The target was a LysM peptidoglycan-binding domain-containing protein from Desulfarculus.

Target sequence, possibly a single domain of the protein: MPTTYTVEKCDDLWSISAKPQIYNDPWLWCLLYNANKDKIKNPNKLKVGTVLTVPRGVSDADKADARKCSMKFPKYMPPKGAKRYCPPK

Starting nanobody, numbered sequentially along the chain: QVKLQQSGGGLVQPGGSLRLSCAASESISGFNATGWYRQAPGNQRELVATITSGGITIYADSVKGRFTISRDNAKNTVYLQMNNLEPGDTAVYYCNLFRIGRDNRGYDYWGQGTQVTVSS

Computed backbone of the complex, before any changes:
């Protein structure tokens, strides 16, 4: 399981966290945010090519805390009517 | 295109109950997260409850203990049971389904919205 992830076009932390090779759970995105605060100013506006540390070996209790963090972070709400990601091809 | 059909809203007195339903046009078992959001006039859309593909449930603090999210994969339907409703629960409720597609990108699908009004 990878310990790093390189940001691709149209990524945000929510969608990265949801990927099967990462966490397969979009609500764990605070784990990525907290581990990469020095590289991320806005969790919804990631620079393509940024290499993120992916924490592994995280306890169930720490995962639960991360989900609470993820739901409380005020910047991540899908905008009304806006696409979160690039349009489909 | 996934279509979501919502039902079950309405007007209710404080302390009352409602059950919201969101029926999807395709299997919901492949979605990474499903859930309910709400929006009152003048406010941002906020999370109410969500359930992940792995069965993890997460609730907003304001509804914890009163609302229960569930899903029925055989019926492709997500439910929100709302008990002990309060005037502050008045909002348009939207169901959302989210998945990582085959192109490795995230996709959100939204229901049409269901009005819930709690008034004495």

All structures here were modeled, and every binding effect is a prediction rather than a measurement.

The first variant carried I100T, and the predicted call was reduced binding. In the starting design, Ile100 of the binder's CDR3 lay against target Ser15, Ala18 and Lys19. Threonine only grazed Ser15 and Ala18, and binder Asn104 lost its backbone hydrogen bond to target Lys19. The smaller, more polar side chain apparently covered this patch too poorly to keep the loop seated.

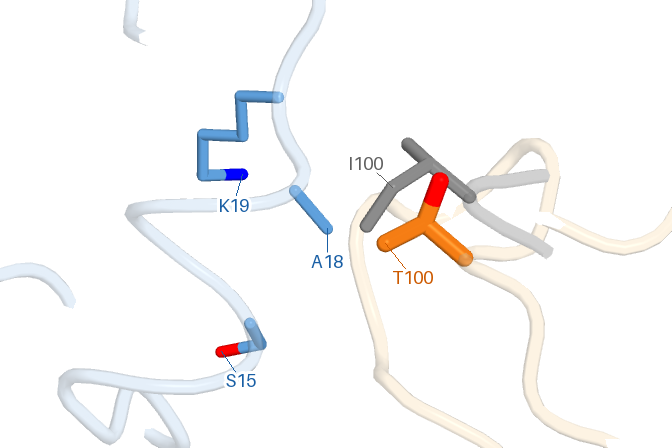
I100T is shown with the old side chain in gray, the new one in orange, and target Ser15, Ala18 and Lys19 in blue. The close-ups each come from a single predicted structure, whose polar contacts are dashed; the text goes by what most predictions agree on, which may be fewer bonds.

I100D was predicted to make the nanobody bind worse than the starting design. No reliable pose emerged, so its contacts could not be read. A carboxylate is costly to remove from water, which may have made it unsuitable where isoleucine had supplied nonpolar contact.

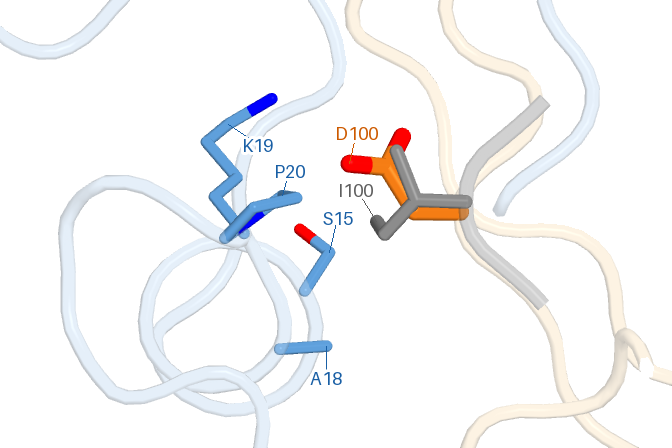
I100D is shown with target Ser15, Ala18, Lys19 and Pro20.

The complex bearing I100L was expected to be about as tight as the starting one. Leucine retained the contacts with target Ser15, Ala18 and Lys19, although binder Asn104 no longer rested against Lys19. In this setting, a hydrocarbon of equal size seemed an adequate substitute, and Ile100 was kept.

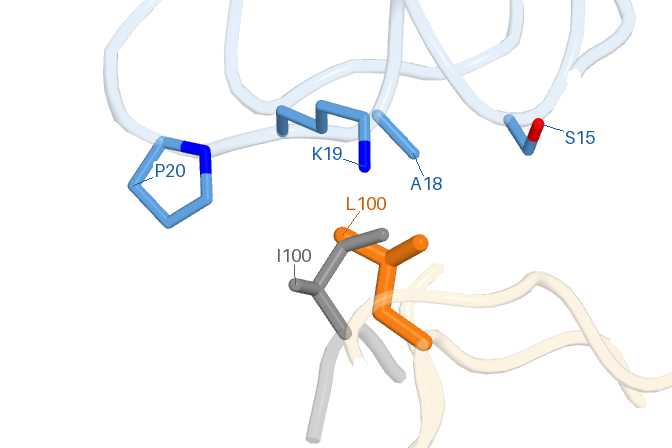
I100L is shown with target Ser15, Ala18, Lys19 and Pro20.

N104S, set against the starting design, was computed to be equivalent. Serine gave up the packing of this CDR3 residue against target Lys19 but preserved the hydrogen bond to it. That bond came from the binder's backbone, which may explain why a smaller polar side chain was tolerated. The replacement was not adopted.

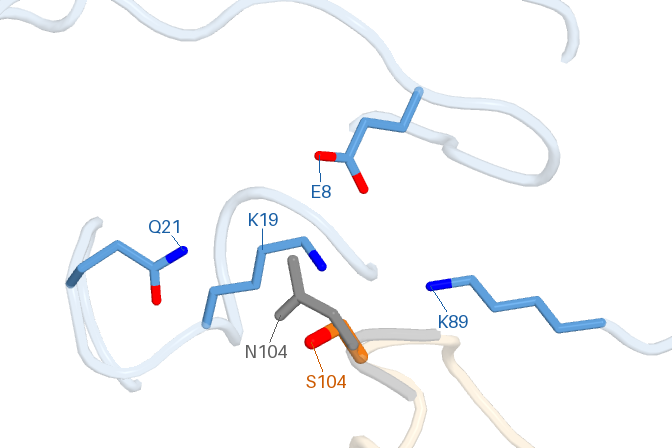
N104S is shown with target Glu8, Lys19, Gln21 and Lys89.

For A33V, the predicted call was enhanced binding. Ala33, in the binder's CDR1, had only skimmed target Pro26 and Trp27, whereas valine packed against Trp14 and Pro26. Its extra methyl groups probably filled space beside these nonpolar rings. The gain came despite lost contacts elsewhere, including those of binder Phe98 with target Pro26 and binder Ile56 with target Arg67. This variant became the current lead.

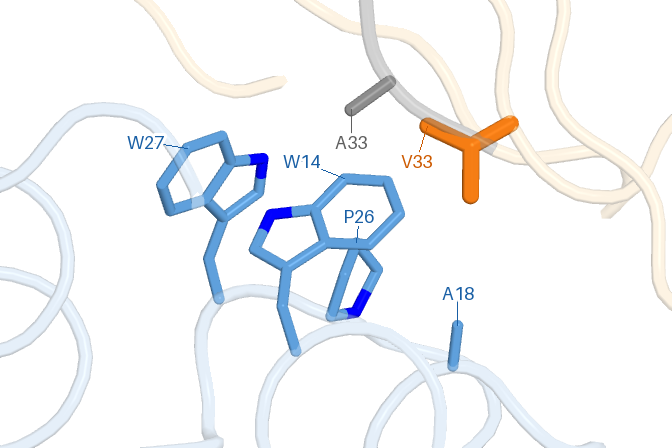
A33V is shown with target Trp14, Ala18, Pro26 and Trp27.

N32D, added to the current lead, was predicted to make the nanobody bind worse. Asn32 of CDR1 had sat at the fringe of target Ala18 and Pro20, and aspartate made only glancing contact with target Asn24. The replacement perhaps brought a charge to the edge of the interface without giving it a partner, although such sparse contacts left the cause uncertain.

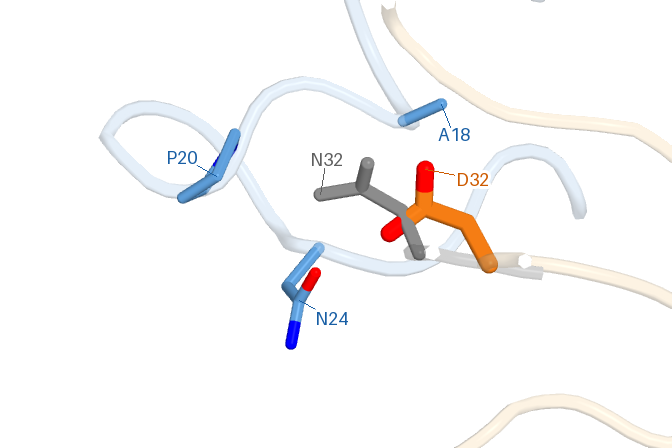
N32D is shown with target Ala18, Pro20 and Asn24.

The modeled complex bearing N104L was much looser than that of the current lead. In the lead, binder Asn104 formed side-chain hydrogen bonds to target Glu8 and Lys19, in addition to its backbone bond to Lys19. Leucine kept only the backbone bond, and the pose shifted. Since serine had been tolerated earlier, the likely difficulty was a bulky hydrocarbon among charged groups rather than the absence of asparagine itself.

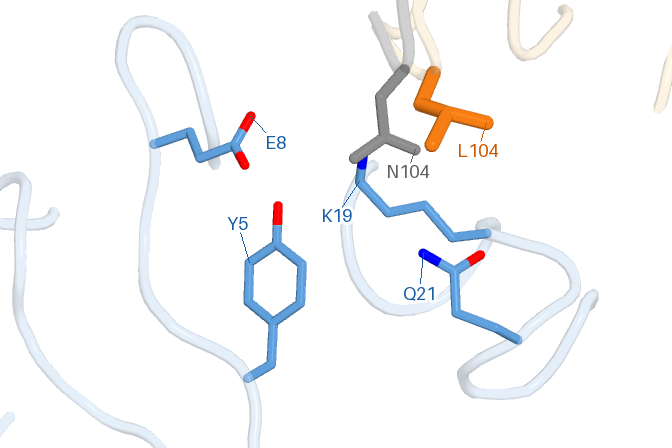
N104L is shown with target Tyr5, Glu8, Lys19 and Gln21.

I100L, now in the presence of Val33, was computed to be weaker than the current lead. Both isoleucine and leucine packed against target Lys19, and binder Tyr37 and Trp110 even gained contact with target Met77. The contacts therefore did not explain the decline. A replacement that looked neutral in one background did not remain so in another.

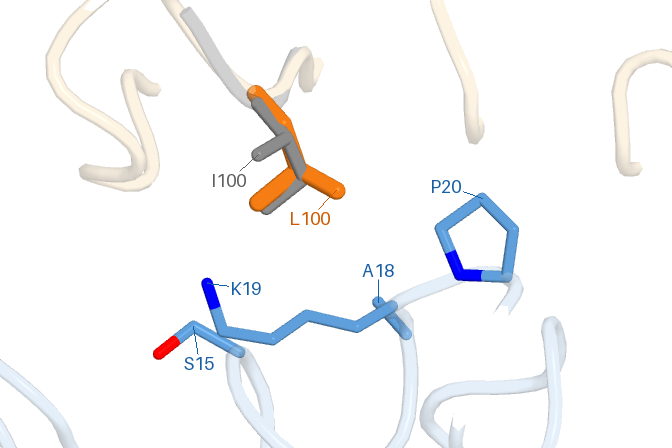
I100L in the Val33 background is shown with target Ser15, Ala18, Lys19 and Pro20.

With F98I, the predicted call was sharply reduced binding. Phe98 of the binder's CDR3 had rested on target Trp14 and Ser15, and the isoleucine variant could not be placed with confidence. A short, branched side chain presumably could not reproduce the broad face that a phenyl ring offers to a tryptophan.

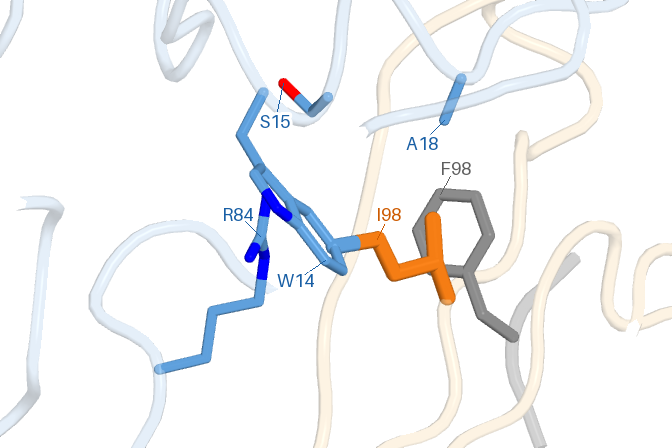
F98I is shown with target Trp14, Ser15, Ala18 and Arg84.

S53R was predicted to make the nanobody bind much as the current lead did. Ser53 of CDR2 had just brushed target Asn24, and arginine just brushed target Pro20, finding no acidic partner. A salt bridge between binder Asp108 and target Lys75 disappeared without evident cost. Position 53 appeared peripheral, and serine stayed.

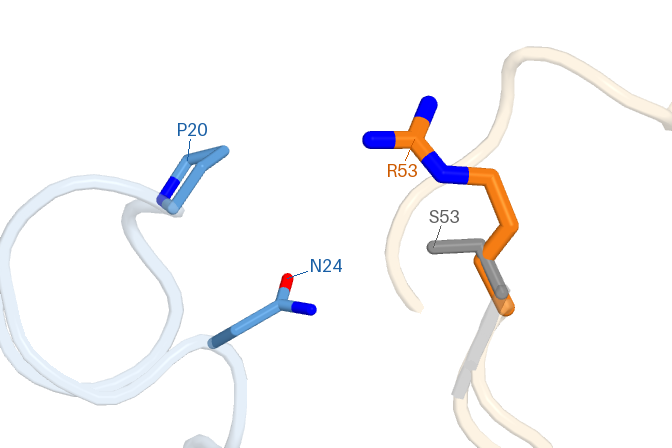
S53R is shown with target Pro20 and Asn24.

The complex bearing F98L was expected to be far looser than that of the current lead. Leucine still reached target Trp14 but lost Ser15. New contacts of binder Tyr37 with target Met77 and binder Tyr107 with target Tyr85 did not compensate. Together with the isoleucine result, this suggested that position 98 needed the size and flatness of the ring as well as its hydrophobicity.

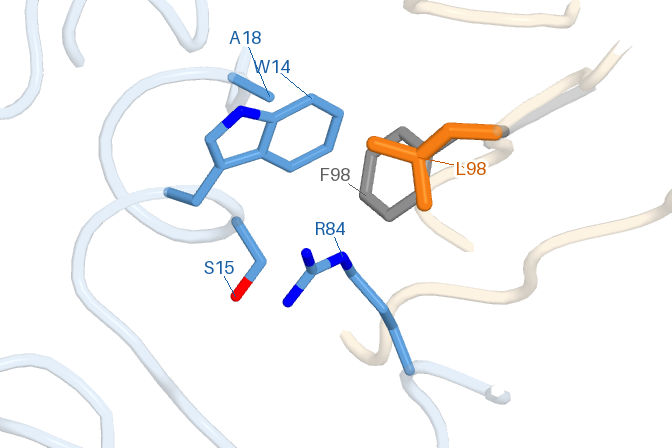
F98L is shown with target Trp14, Ser15, Ala18 and Arg84.

I56Y, compared with the current lead, was computed to be weaker. Ile56 of CDR2 had been only marginally in contact with target Asp25. Tyrosine packed against target Arg67, but binder Ile58 lost its own contact with that residue. The large ring may simply have displaced a better-fitting neighbor.

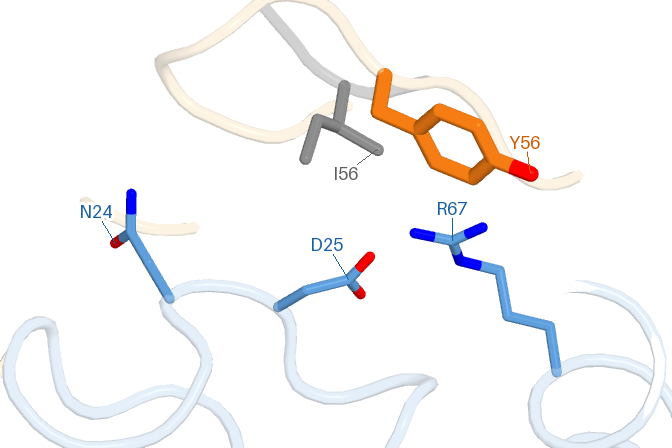
I56Y is shown with target Asn24, Asp25 and Arg67.

For G106L, the predicted call was essentially unchanged binding. Gly106 of CDR3 had made a backbone hydrogen bond to target Arg84, which leucine exchanged for packing against Ser15 and Arg84. Binder Asn104 meanwhile lost its backbone bond to target Lys19 and formed hydrogen bonds to target Asp11 and the backbone of Lys9. Gains and losses in the loop seemed to cancel, and glycine was retained.

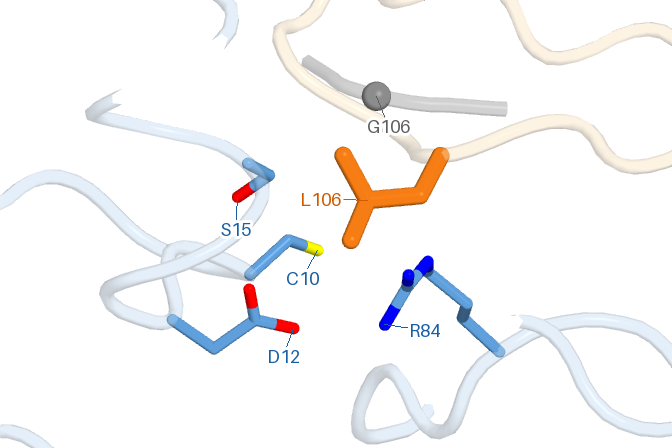
G106L is shown with target Cys10, Asp12, Ser15 and Arg84.

N32Q was predicted to make the nanobody bind better than the current lead. Where asparagine had scarcely reached target Ala18 and Pro20, glutamine packed against Ala18 and Asn24 and hydrogen-bonded to Asn24. One more methylene apparently brought the neutral amide within range of a partner, something the shorter aspartate had not achieved. Binder Ile100 also regained target Ser15 and Ala18, and binder Ile56 regained target Arg67, although Val33 lost contact with target Trp14. N32Q/A33V became the current lead.

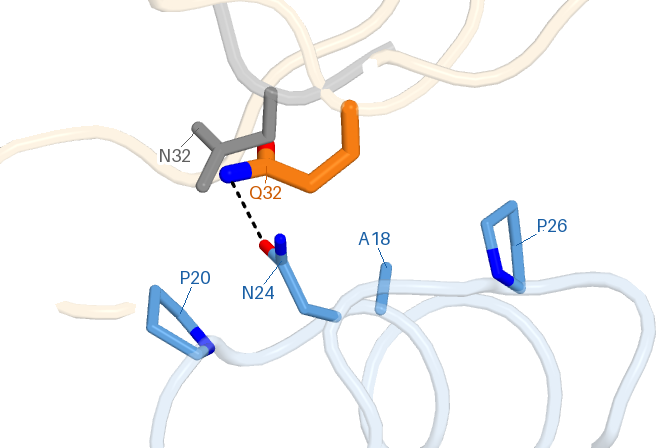
N32Q is shown with target Ala18, Pro20, Asn24 and Pro26.

The modeled complex bearing T52V was much looser than that of the current lead. Thr52 of CDR2 had only lightly touched target Asp25 and Trp27, and valine packed against both. However, binder Thr50 lost its hydrogen bond to target Trp27, and Gln32 lost contact with target Ala18. Because valine and threonine are nearly the same size, the hydroxyl may have mattered, perhaps by suiting the surroundings of the acidic Asp25 better than a methyl group did.

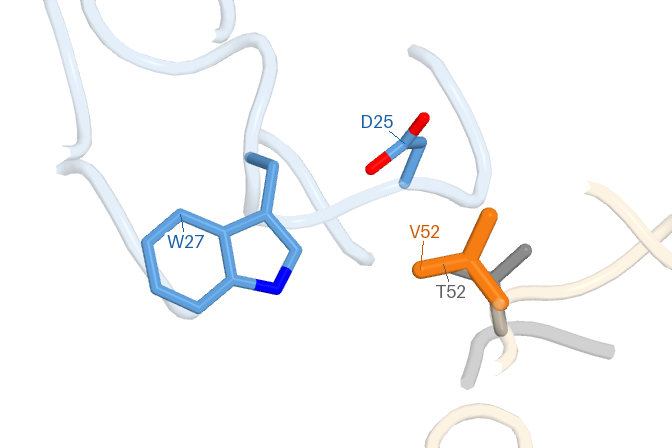
T52V is shown with target Asp25 and Trp27.

F98N, set against the current lead, was computed to be far weaker. In this lead, binder Phe98 spanned target Trp14, Ser15, Ala18 and Arg84, whereas asparagine contacted only Trp14. Binder Gln32 also lost target Ala18. Like the aliphatic replacements, the small amide seemed unable to fill the space occupied by the ring.

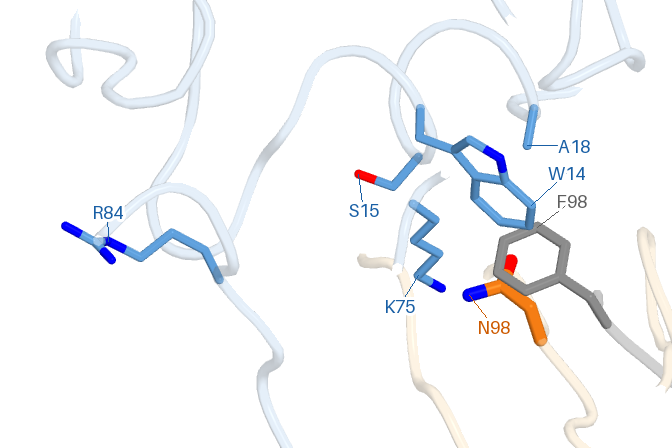
F98N is shown with target Trp14, Ser15, Ala18, Lys75 and Arg84.

With I56V, the predicted call was no real change in binding. Valine packed against target Arg67 just as isoleucine did in the current lead. A compact branched side chain thus appeared sufficient here, in contrast to the bulkier tyrosine. Ile56 remained in place.

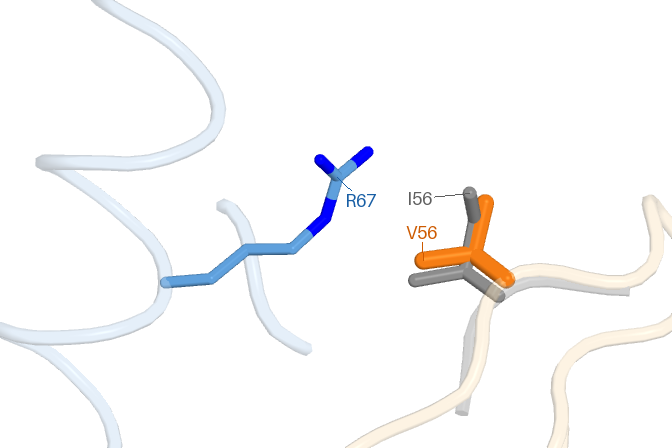
I56V is shown with target Arg67.

N104P was predicted to make the nanobody bind worse than the current lead. Binder Asn104 had packed against target Lys19, bonded to it through the backbone, and hydrogen-bonded to target Gln21. Proline lost these interactions and made a backbone hydrogen bond to target Ser15 instead, while binder Arg105 gained one to target Arg84. Proline restricts the backbone and has no polar side chain, and either property could have disturbed the loop's fit.

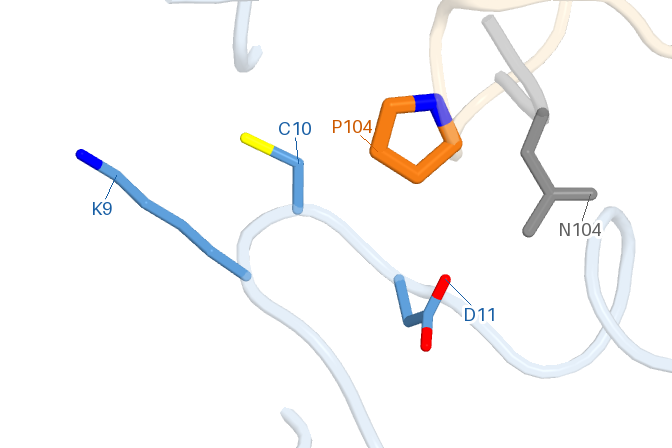
N104P is shown with target Lys9, Cys10 and Asp11, with the old binder superimposed on the new pose.

The complex bearing T52F was expected to be far looser than that of the current lead. Like valine, phenylalanine packed against target Asp25 and Trp27 while binder Thr50 lost its hydrogen bond to Trp27. Binder Gln32 again lost target Ala18, and Ile56 lost target Arg67. A new hydrogen bond from binder Ser53 to the backbone of target Asn24 did not offset this. Nonpolar side chains of very different sizes had thus fared alike, suggesting that packing at position 52 came at the expense of more valuable interactions nearby.

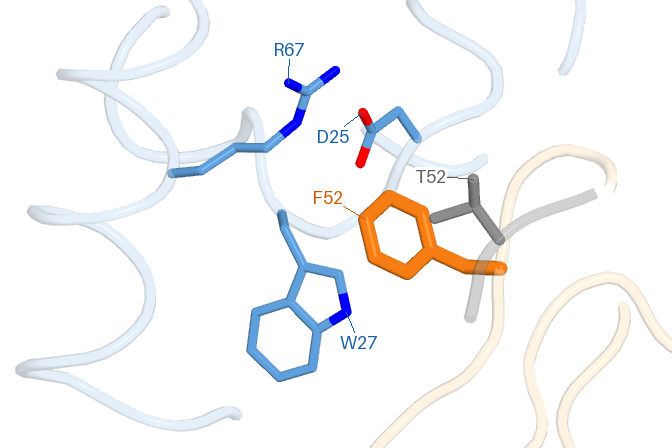
T52F is shown with target Asp25, Trp27 and Arg67.

The best design overall was N32Q/A33V, which had a confidently modeled interface and was predicted to bind far better than the starting nanobody.

Final sequence: QVKLQQSGGGLVQPGGSLRLSCAASESISGFQVTGWYRQAPGNQRELVATITSGGITIYADSVKGRFTISRDNAKNTVYLQMNNLEPGDTAVYYCNLFRIGRDNRGYDYWGQGTQVTVSS

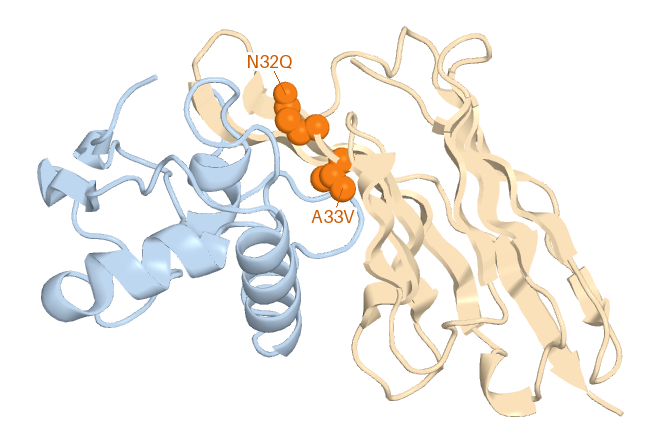
The whole final complex is shown with the target in pale blue, the binder in pale orange, and the side chains that differ from the start as orange spheres.

The predictions favored a binder that covered the target's Trp14, Ser15, Ala18 and Lys19 with well-fitted nonpolar side chains from CDR3: the aromatic ring of Phe98, for which no tested replacement sufficed, and Ile100, for which leucine was an unreliable substitute. In CDR1 they favored modest extensions, with valine at position 33 against target Pro26 and glutamine at position 32 reaching target Asn24. Around target Trp27 and Arg67, they favored keeping Thr52, preserving the hydrogen bond of Thr50, and using isoleucine or valine at position 56. Binder Leu47 and Ile58 packed on target Trp27, and Asp108 formed a salt bridge with target Arg84, although these positions were never varied. Position 104 suited a small polar residue beside target Lys19, while positions 53 and 106 each tolerated a larger side chain without benefit.

The models disfavored aspartate at position 32, threonine or aspartate at 100, nonpolar residues at 52, tyrosine at 56, and leucine or proline at 104. Added contact was favored only in some places, and repeatedly failed to help when it displaced a neighbor's hydrogen bond.